# Fitting a minibinder to a DUF3194 protein

The starting design is a helical minibinder of 68 residues, set against a DUF3194 domain-containing protein from Bacillaceae.

Target sequence: MVDEQLIRYAAPELYQRMMETFSAFHIHPYEVQATLLKKESGYDVTIRFSSNFSQVVTAHFSYEQASHPDEEVNRFFENAANQCRSVLMAEYYKMIKP

Starting design: QSIIEEMKEDLKEAIKENDEIAMFPMLSAFVNNGFSPEEKEQAKQIFIDIAKELGKEELLEKFKKLLQ

Structure prediction before any mutation:
């Protein structure tokens, strides 16, 4: 069994790019759980969000991409941020219904 | 410092701005996403305290499903 690690500590350049992207979408660090598993060829990245962390997005990035995030990394974080905002907004409107 | 203190600062700003759409993910993260019962209750109390401090008690009714 291999333990997932927080991206913040395991891949700080990936974390920095994630937080830059998420900040632009007004998503705070405590709203998501971002982890990775180290593999022989790179990292399996997982981002979880919304109630009970029921929304999950994943990607695989090479060690090169983790150290020097590229356009593929940017697109992944942008898509994740969009999905996160969309789902949380739907949950908000559900909460305020009578 | 702590993650709940970060949320408290963010939440205070959102309440000052009457930005309910911003408030929800902040509070929901602690209420619904794997935090301890103690942290969940602390987050609820933080929201209540700030709303009262800023004279915005109507938020307590609006958010009652998260606060119960």
């Amino acid at each position: 069994m291999v333990d997932e690690q927080l991206i913040r500590y395991a891949a700080p350049e990936l974390y920095q790019r994630m937080m830059e992207t998420f900040s632009a979408f007004h998503i705070h660090p405590y709203e998501v759980q971002a982890t990775l598993l180290k593999k022989e060829s790179g990292y399996d990245v997982t981002i979880r969000f919304s109630s009970n962390f029921s929304q999950v997005v994943t990607a695989h990035f090479s060690y090169e991409q983790a150290s020097h995030p590229d356009e593929e990394v940017n697109r992944f974080f942008e898509n994740a941020a969009n999905q996160c905002r969309s789902v949380l907004m739907a949950e908000y409107y559900k909460m305020i219904k009578p | 410092q702590s993650i709940i203190e970060e949320m408290k600062e963010d939440l205070k700003e959102a309440i000052k701005e009457n930005d309910e759409i911003a408030m929800f993910p902040m509070l929901s993260a602690f209420v619904n996403n794997g935090f301890s019962p103690e942290e969940k209750e602390q987050a609820k109390q933080i929201f209540i305290d700030i709303a009262k401090e800023l004279g915005k008690e109507e938020l307590l009714e609006k958010f009652k499903k998260l606060l119960q």

Every structure and binding outcome here comes from computation, and none is measured.

The binder's second helix supplies much of the interface. Its Ile21, Phe24 and Pro25 lie along the target helix bearing Leu88, Tyr92 and Met95. Binder residues Met26, Ala29 and Phe30 join the first helix in surrounding target Tyr30. The binder's Asn32 and Asn33 meet the target loop from Ser50 to Phe53, while its fourth helix rests on target Met95.

Each round changes the binder, beginning from the working design, the best version so far.

## The face around target Tyr92 and Met95

Round 1. What does changing phenylalanine 24 to tyrosine do to target engagement?

Prediction: Probably stronger engagement. The ring stays against target Glu91, Tyr92 and Met95, loses contact with Leu88, and gains a hydrogen bond to Glu91. The added hydroxyl seems well suited to a greasy patch with a carboxylate at its edge. Tyr24 enters the working design.

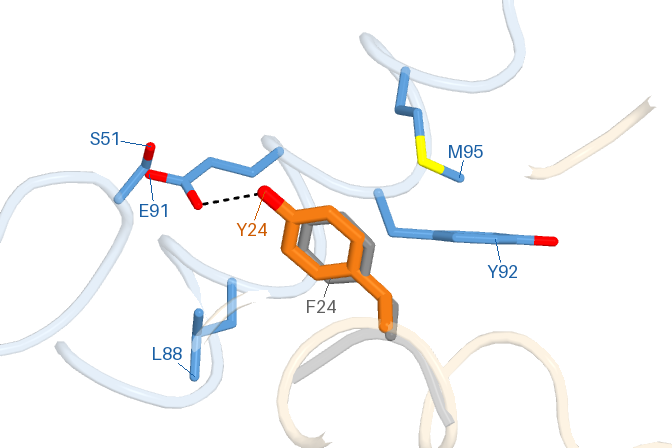
Phenylalanine 24 to tyrosine, with the old side chain gray, the new one orange, and target residues including Glu91, Tyr92 and Met95 blue. Throughout, dashed lines are the polar contacts of just the one model drawn; the discussion ignores those that don't recur across predictions.

Round 2. In your opinion, does tyrosine 24 to aspartate push affinity up or down?

Prediction: Down, sharply. The binder can no longer be placed reliably on the target. Aspartate removes the ring and would bring negative charge near target Glu91, either of which could be responsible. Tyr24 stays.

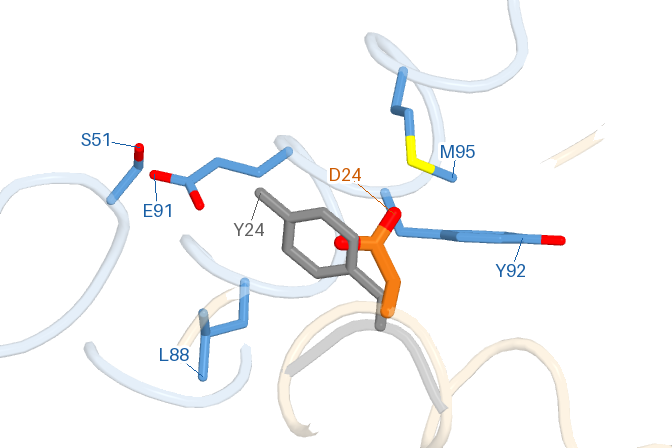
Tyrosine 24 to aspartate, overlaid on the earlier pose beside target Glu91, Tyr92 and Met95.

Round 3. Is leucine 66 to histidine likely to strengthen binding?

Prediction: No, it probably weakens it greatly. Leucine lies against target Met95, whereas histidine yields no trustworthy arrangement of the complex. A polar ring is plausibly a poor partner for methionine's nonpolar side chain, and we keep Leu66.

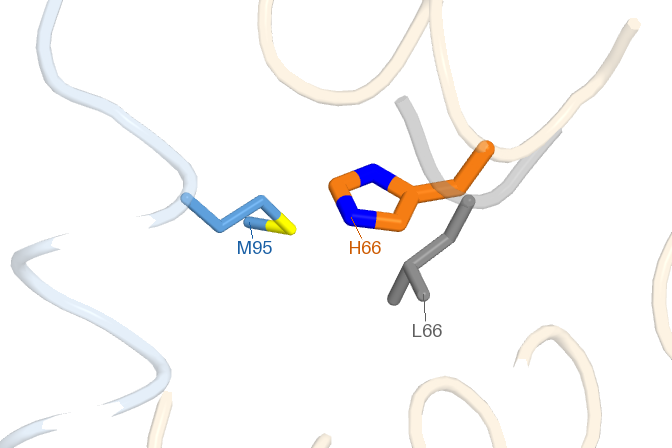
Leucine 66 to histidine, beside target Met95.

Round 4. Is the effect of isoleucine 21 to tryptophan on affinity positive, negative, or null?

Prediction: Negative. In the working design, isoleucine touches target Tyr92. Tryptophan also reaches Arg85, Leu88 and Met89, but binder Lys65 loses its hydrogen bond to the backbone of target Met95. The bulky ring may gain its contacts by shifting the binder's seat. Ile21 remains.

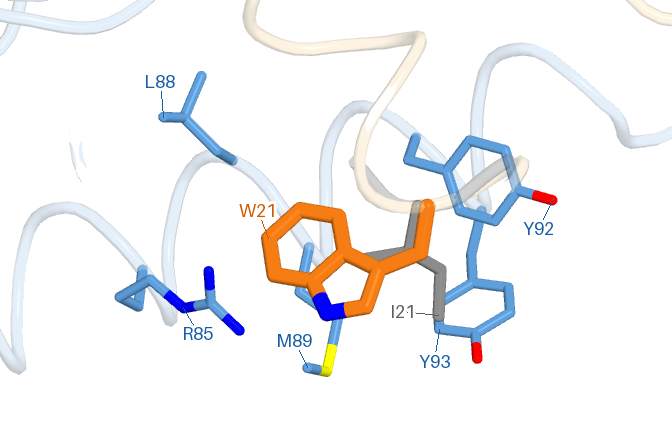
Isoleucine 21 to tryptophan, among target Arg85, Leu88, Met89 and Tyr92.

## Target Tyr30 and the Ser50 loop

Round 5. What consequence do you expect for engagement from alanine 29 to tryptophan?

Prediction: Probably much weaker engagement. Alanine's methyl group sits against target Tyr30, and with tryptophan the binder's position becomes uncertain. There is likely too little room for so large a ring, so Ala29 stays.

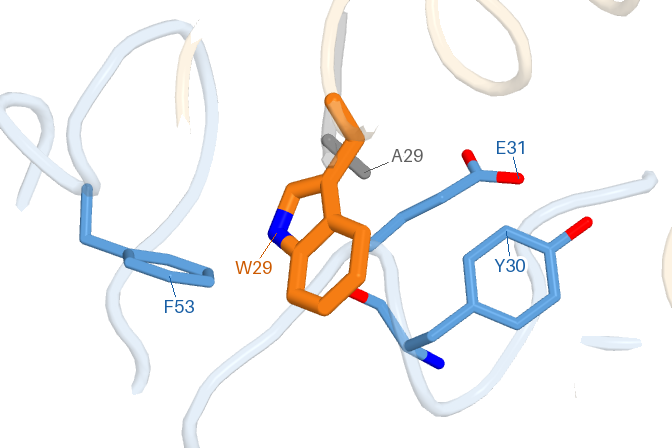
Alanine 29 to tryptophan, near target Tyr30, Glu31 and Phe53.

Round 6. Which way would you say asparagine 33 to histidine moves affinity?

Prediction: Down, a long way. Asparagine hydrogen bonds to the target backbone at Ser50, Asn52 and Phe53. Histidine still touches Phe53 but keeps only the bond to Ser50. A compact amide can donate and accept hydrogen bonds in a geometry the ring apparently cannot copy. We keep Asn33.

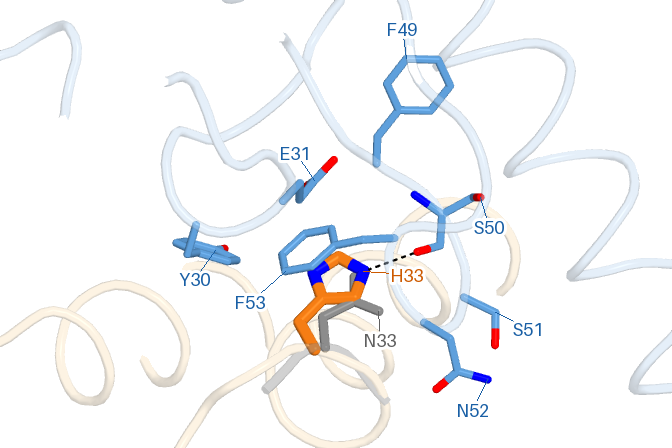
Asparagine 33 to histidine, beside the target loop from Ser50 to Phe53.

Round 7. Is asparagine 33 to tyrosine likely to tighten binding?

Prediction: No, it probably loosens it severely. Tyrosine leans on target Asn52 but makes none of asparagine's backbone bonds. Neighboring binder Asn32 also loses its hold on target Ser51 and Asn52. This again suggests that the loop needs precisely placed polar groups, and Asn33 stays.

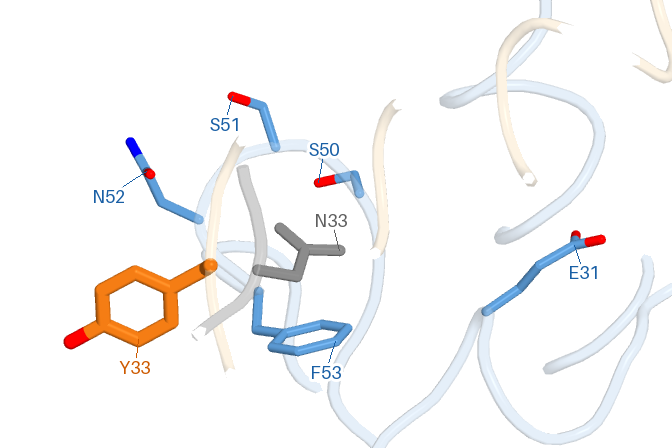
Asparagine 33 to tyrosine, with target Ser50, Ser51, Asn52 and Phe53.

## From target His28 to the Arg85 helix

Round 8. Is alanine 22 to glutamate positive, negative, or null for affinity?

Prediction: Positive. Alanine has no consistent partner, while glutamate forms a salt bridge with target Arg85. The gain plausibly comes from reaching an opposite charge from a previously idle position. Glu22 joins Tyr24 in the working design.

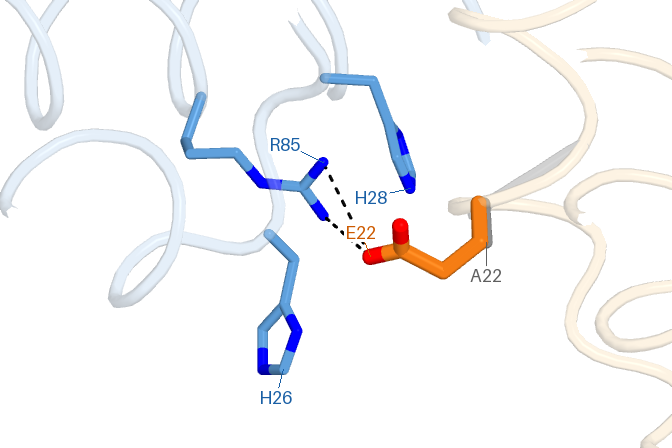
Alanine 22 to glutamate, near target His26, His28 and Arg85.

Round 9. How does engagement respond to methionine 26 to serine?

Prediction: Probably weaker engagement. Both residues touch target Tyr30, and serine adds a hydrogen bond to it. Other contacts appear elsewhere, though binder Lys65 loses its bond to the backbone of target Met95. The new bonds may not repay the loss of methionine's long nonpolar side chain, since polar groups must give up water to form them. Met26 remains.

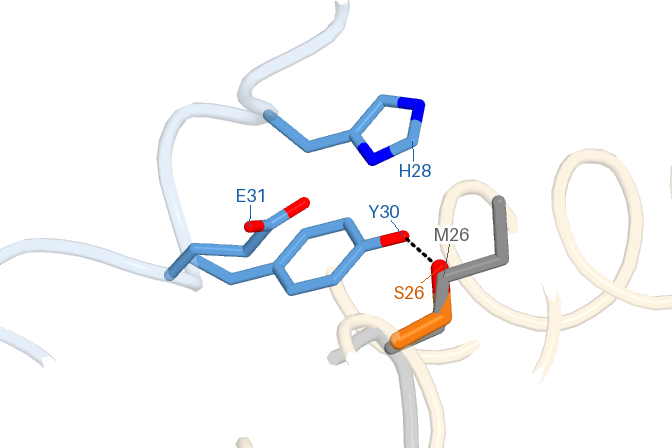
Methionine 26 to serine, beside target His28, Tyr30 and Glu31.

Round 10. Do you think tyrosine 24 to asparagine sends affinity up or down?

Prediction: Down, steeply. No dependable complex emerges in place of the one where tyrosine meets target Glu91, Tyr92 and Met95. Asparagine is neutral, so charge alone cannot explain both this result and the aspartate one. The missing ring is the likelier shared cause, and Tyr24 stays.

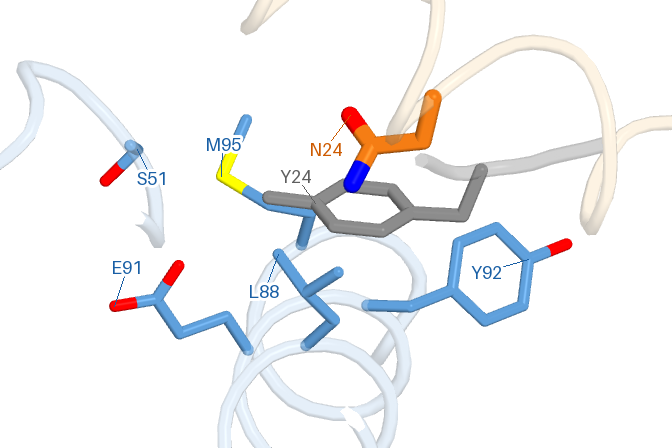
Tyrosine 24 to asparagine, with target Glu91, Tyr92 and Met95.

Round 11. Take aspartate 10 to arginine, isoleucine 21 to valine, glutamate 22 to aspartate and methionine 26 to serine together. Are they likely to strengthen binding?

Prediction: No, they probably weaken it greatly. Binder Arg10 gives up aspartate's hydrogen bond to target Tyr30, bonds to the backbone of target His26 and pairs with Glu31, but sits near the like charge of Arg85. Binder Val21 still touches target Tyr92, Asp22 preserves the salt bridge, and Ser26 again bonds to target Tyr30. Repulsion and the loss of methionine may both contribute, but their shares are unknown. None of the changes is kept.

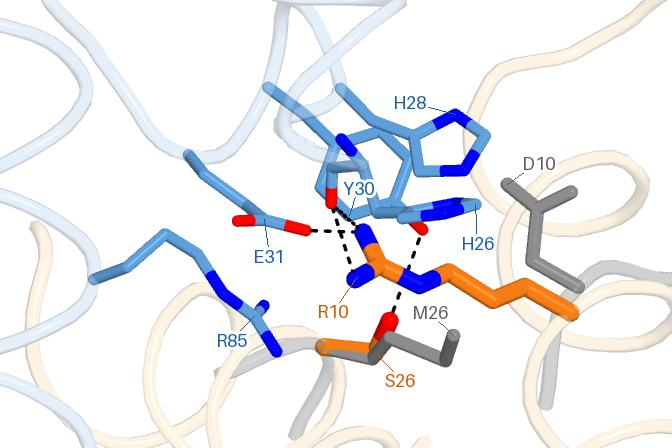
Aspartate 10 to arginine and methionine 26 to serine, with target His28, Tyr30, Glu31 and Arg85.

## The center and its flanks

Round 12. Is the joint effect of proline 25 to histidine, phenylalanine 35 to tryptophan, lysine 62 to methionine and lysine 65 to isoleucine positive, negative, or null?

Prediction: Strongly negative. Beforehand, binder Pro25 fits against target Glu31 and Leu88, binder Lys65 bonds to the target backbone, and Phe35 and Lys62 only graze the target. Afterward there is no reliable placement, so contacts cannot identify the cause. The working design stands.

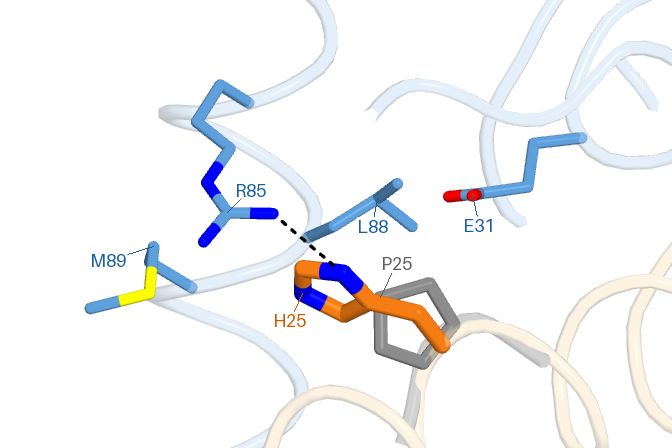
Proline 25 to histidine, among target Glu31, Arg85, Leu88 and Met89.

Round 13. What happens to engagement with isoleucine 3 to threonine, methionine 7 to leucine, aspartate 10 to tyrosine and phenylalanine 35 to aspartate?

Prediction: Probably weaker engagement. All the original residues at least brush target Tyr30, but among the replacements only Thr3 keeps a steady contact. Binder Glu6 picks up a bond to that tyrosine, while binder Asn32 and Asn33 lose bonds to the target loop. The combination may unsettle both patches, and it is dropped.

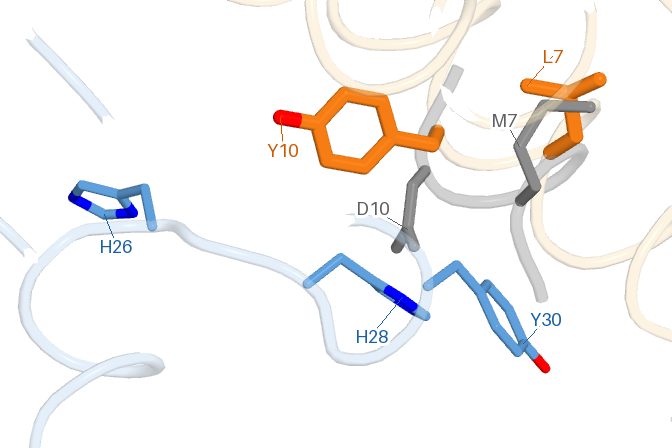
Aspartate 10 to tyrosine and methionine 7 to leucine, near target His26, His28 and Tyr30.

Round 14. What is your view of lysine 65 to aspartate: affinity up or down?

Prediction: Down. Lysine lies along target Met95 and hydrogen bonds to the backbone of Met95 and Lys97, whereas aspartate scarcely reaches Met95. Its short side chain lacks a hydrogen bond donor, which probably explains the loss. Lys65 stays.

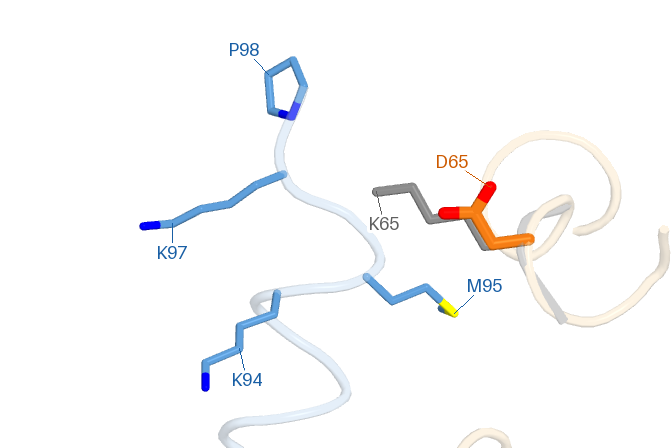
Lysine 65 to aspartate, beside target Met95 and Lys97.

Round 15. Is proline 25 to glutamine likely to improve binding?

Prediction: No, it probably weakens it. Glutamine retains proline's contacts with target Glu31 and Leu88 and adds hydrogen bonds to Glu31, Arg85 and the backbone of His26. However, binder Glu22 loses its salt bridge to target Arg85. Glutamine may be competing for that partner, and we keep Pro25.

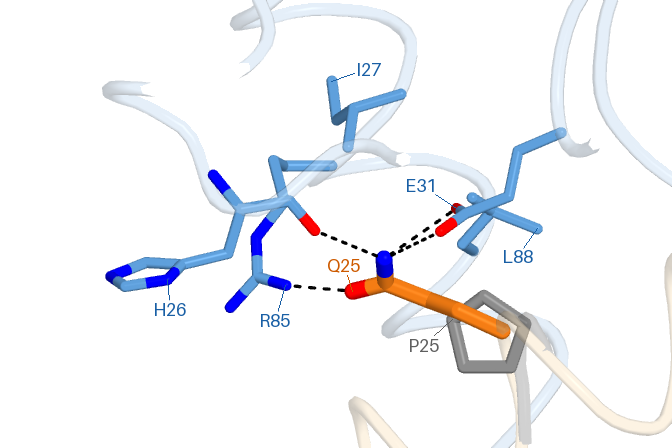
Proline 25 to glutamine, with target His26, Glu31, Arg85 and Leu88.

Round 16. Does isoleucine 21 to valine have a positive, negative, or null effect on affinity?

Prediction: Null, or nearly so. Both branched side chains rest on target Tyr92, suggesting that isoleucine's extra carbon adds little here. The working design retains Ile21.

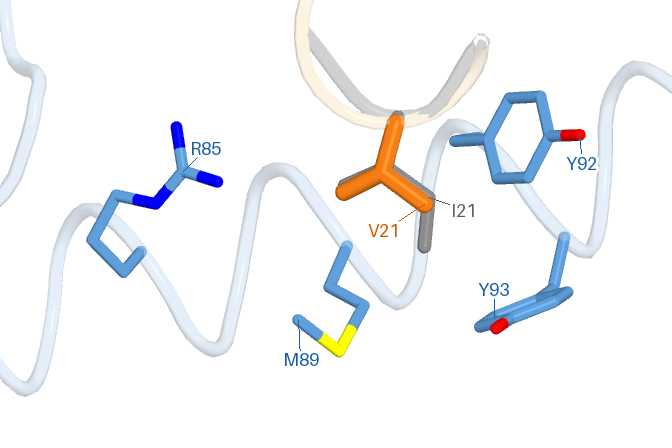
Isoleucine 21 to valine, near target Met89, Tyr92 and Tyr93.

Round 17. What do you expect for engagement from methionine 7 to tyrosine, aspartate 10 to asparagine, proline 25 to glycine and asparagine 32 to lysine?

Prediction: Probably stronger engagement. Binder Asn10 keeps aspartate's hydrogen bond to target Tyr30 and adds one to His28. Binder Tyr7, Gly25 and Lys32 only skim the residues their predecessors contact. Binder Asp19 takes over from Glu22 in the salt bridge with target Arg85, and binder Ile21 gains contact with target Arg85 and Leu88, although some bonds to the target backbone disappear. Glycine may let the helix settle differently, and the new amide may help, but no single change can be credited. All four enter the working design.

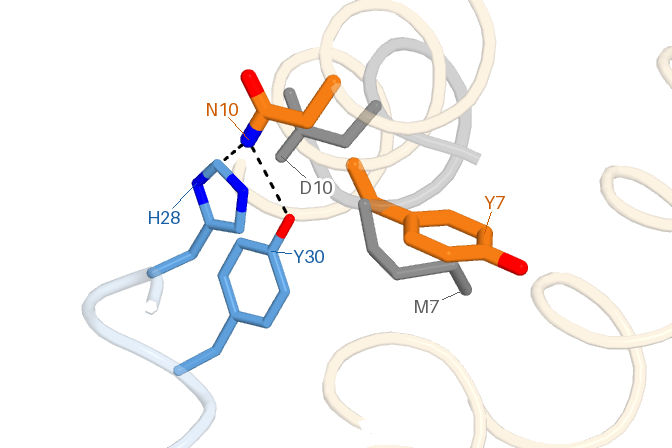
Aspartate 10 to asparagine and methionine 7 to tyrosine, beside target His28 and Tyr30.

Round 18. Would you expect alanine 29 to glutamate to push affinity up or down?

Prediction: Down, by a wide margin. Alanine now rests against target Glu31. Glutamate touches Tyr30 and Phe53 as well, but binder Asn10 loses its bond to target Tyr30, and binder Asn33 its bond to target Ser50. As with tryptophan, crowding is a likely cause, perhaps worsened by the negative charge of target Glu31. Ala29 stays.

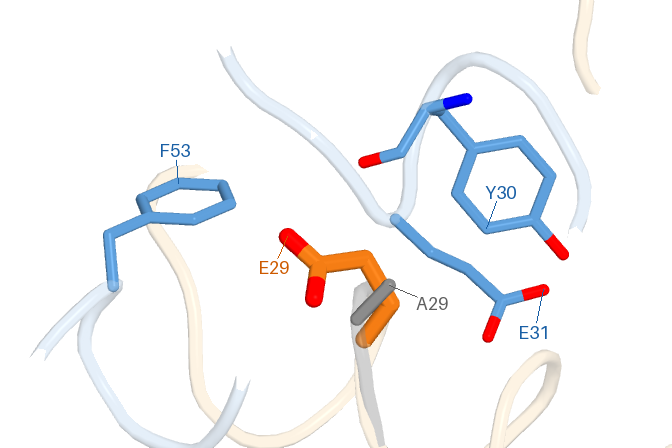
Alanine 29 to glutamate, with target Tyr30, Glu31 and Phe53.

## The whole interface

The best design overall comes from round 17 and is predicted to bind far better than the start. It carries the new residues Tyr7, Asn10, Glu22, Tyr24, Gly25 and Lys32.

Final design: QSIIEEYKENLKEAIKENDEIEMYGMLSAFVKNGFSPEEKEQAKQIFIDIAKELGKEELLEKFKKLLQ

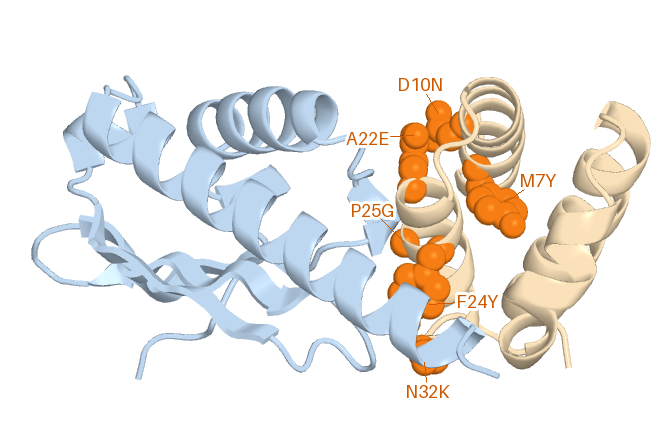
The final complex, with the target pale blue, the binder pale orange, and side chains that differ from the start as orange spheres.

What does this target want from a binder? Along its Tyr92 helix, the predictions favor an aromatic ring at binder position 24, preferably tyrosine for its bond to target Glu91, and a branched nonpolar residue at 21. At target Met95, they favor leucine at 66 and a long hydrogen bond donor, lysine, at 65. They also favor an acidic residue within reach of target Arg85. Binder Asp19 fills that role in the final design, while Glu22 bonds to target His28.

Around target Tyr30 and Glu31, the favored binder has methionine at 26, a small alanine at 29 and a compact polar residue at 10, with glycine or proline at 25. Against the target's Ser50 loop, the predictions strongly prefer asparagine at 33.

They disfavor short polar residues at 24, larger side chains at 29, rings at 33, tryptophan at 21, glutamine at 25, serine at 26, aspartate at 65 and histidine at 66. Several of these add contacts while disturbing others, so weigh each new contact against what it displaces.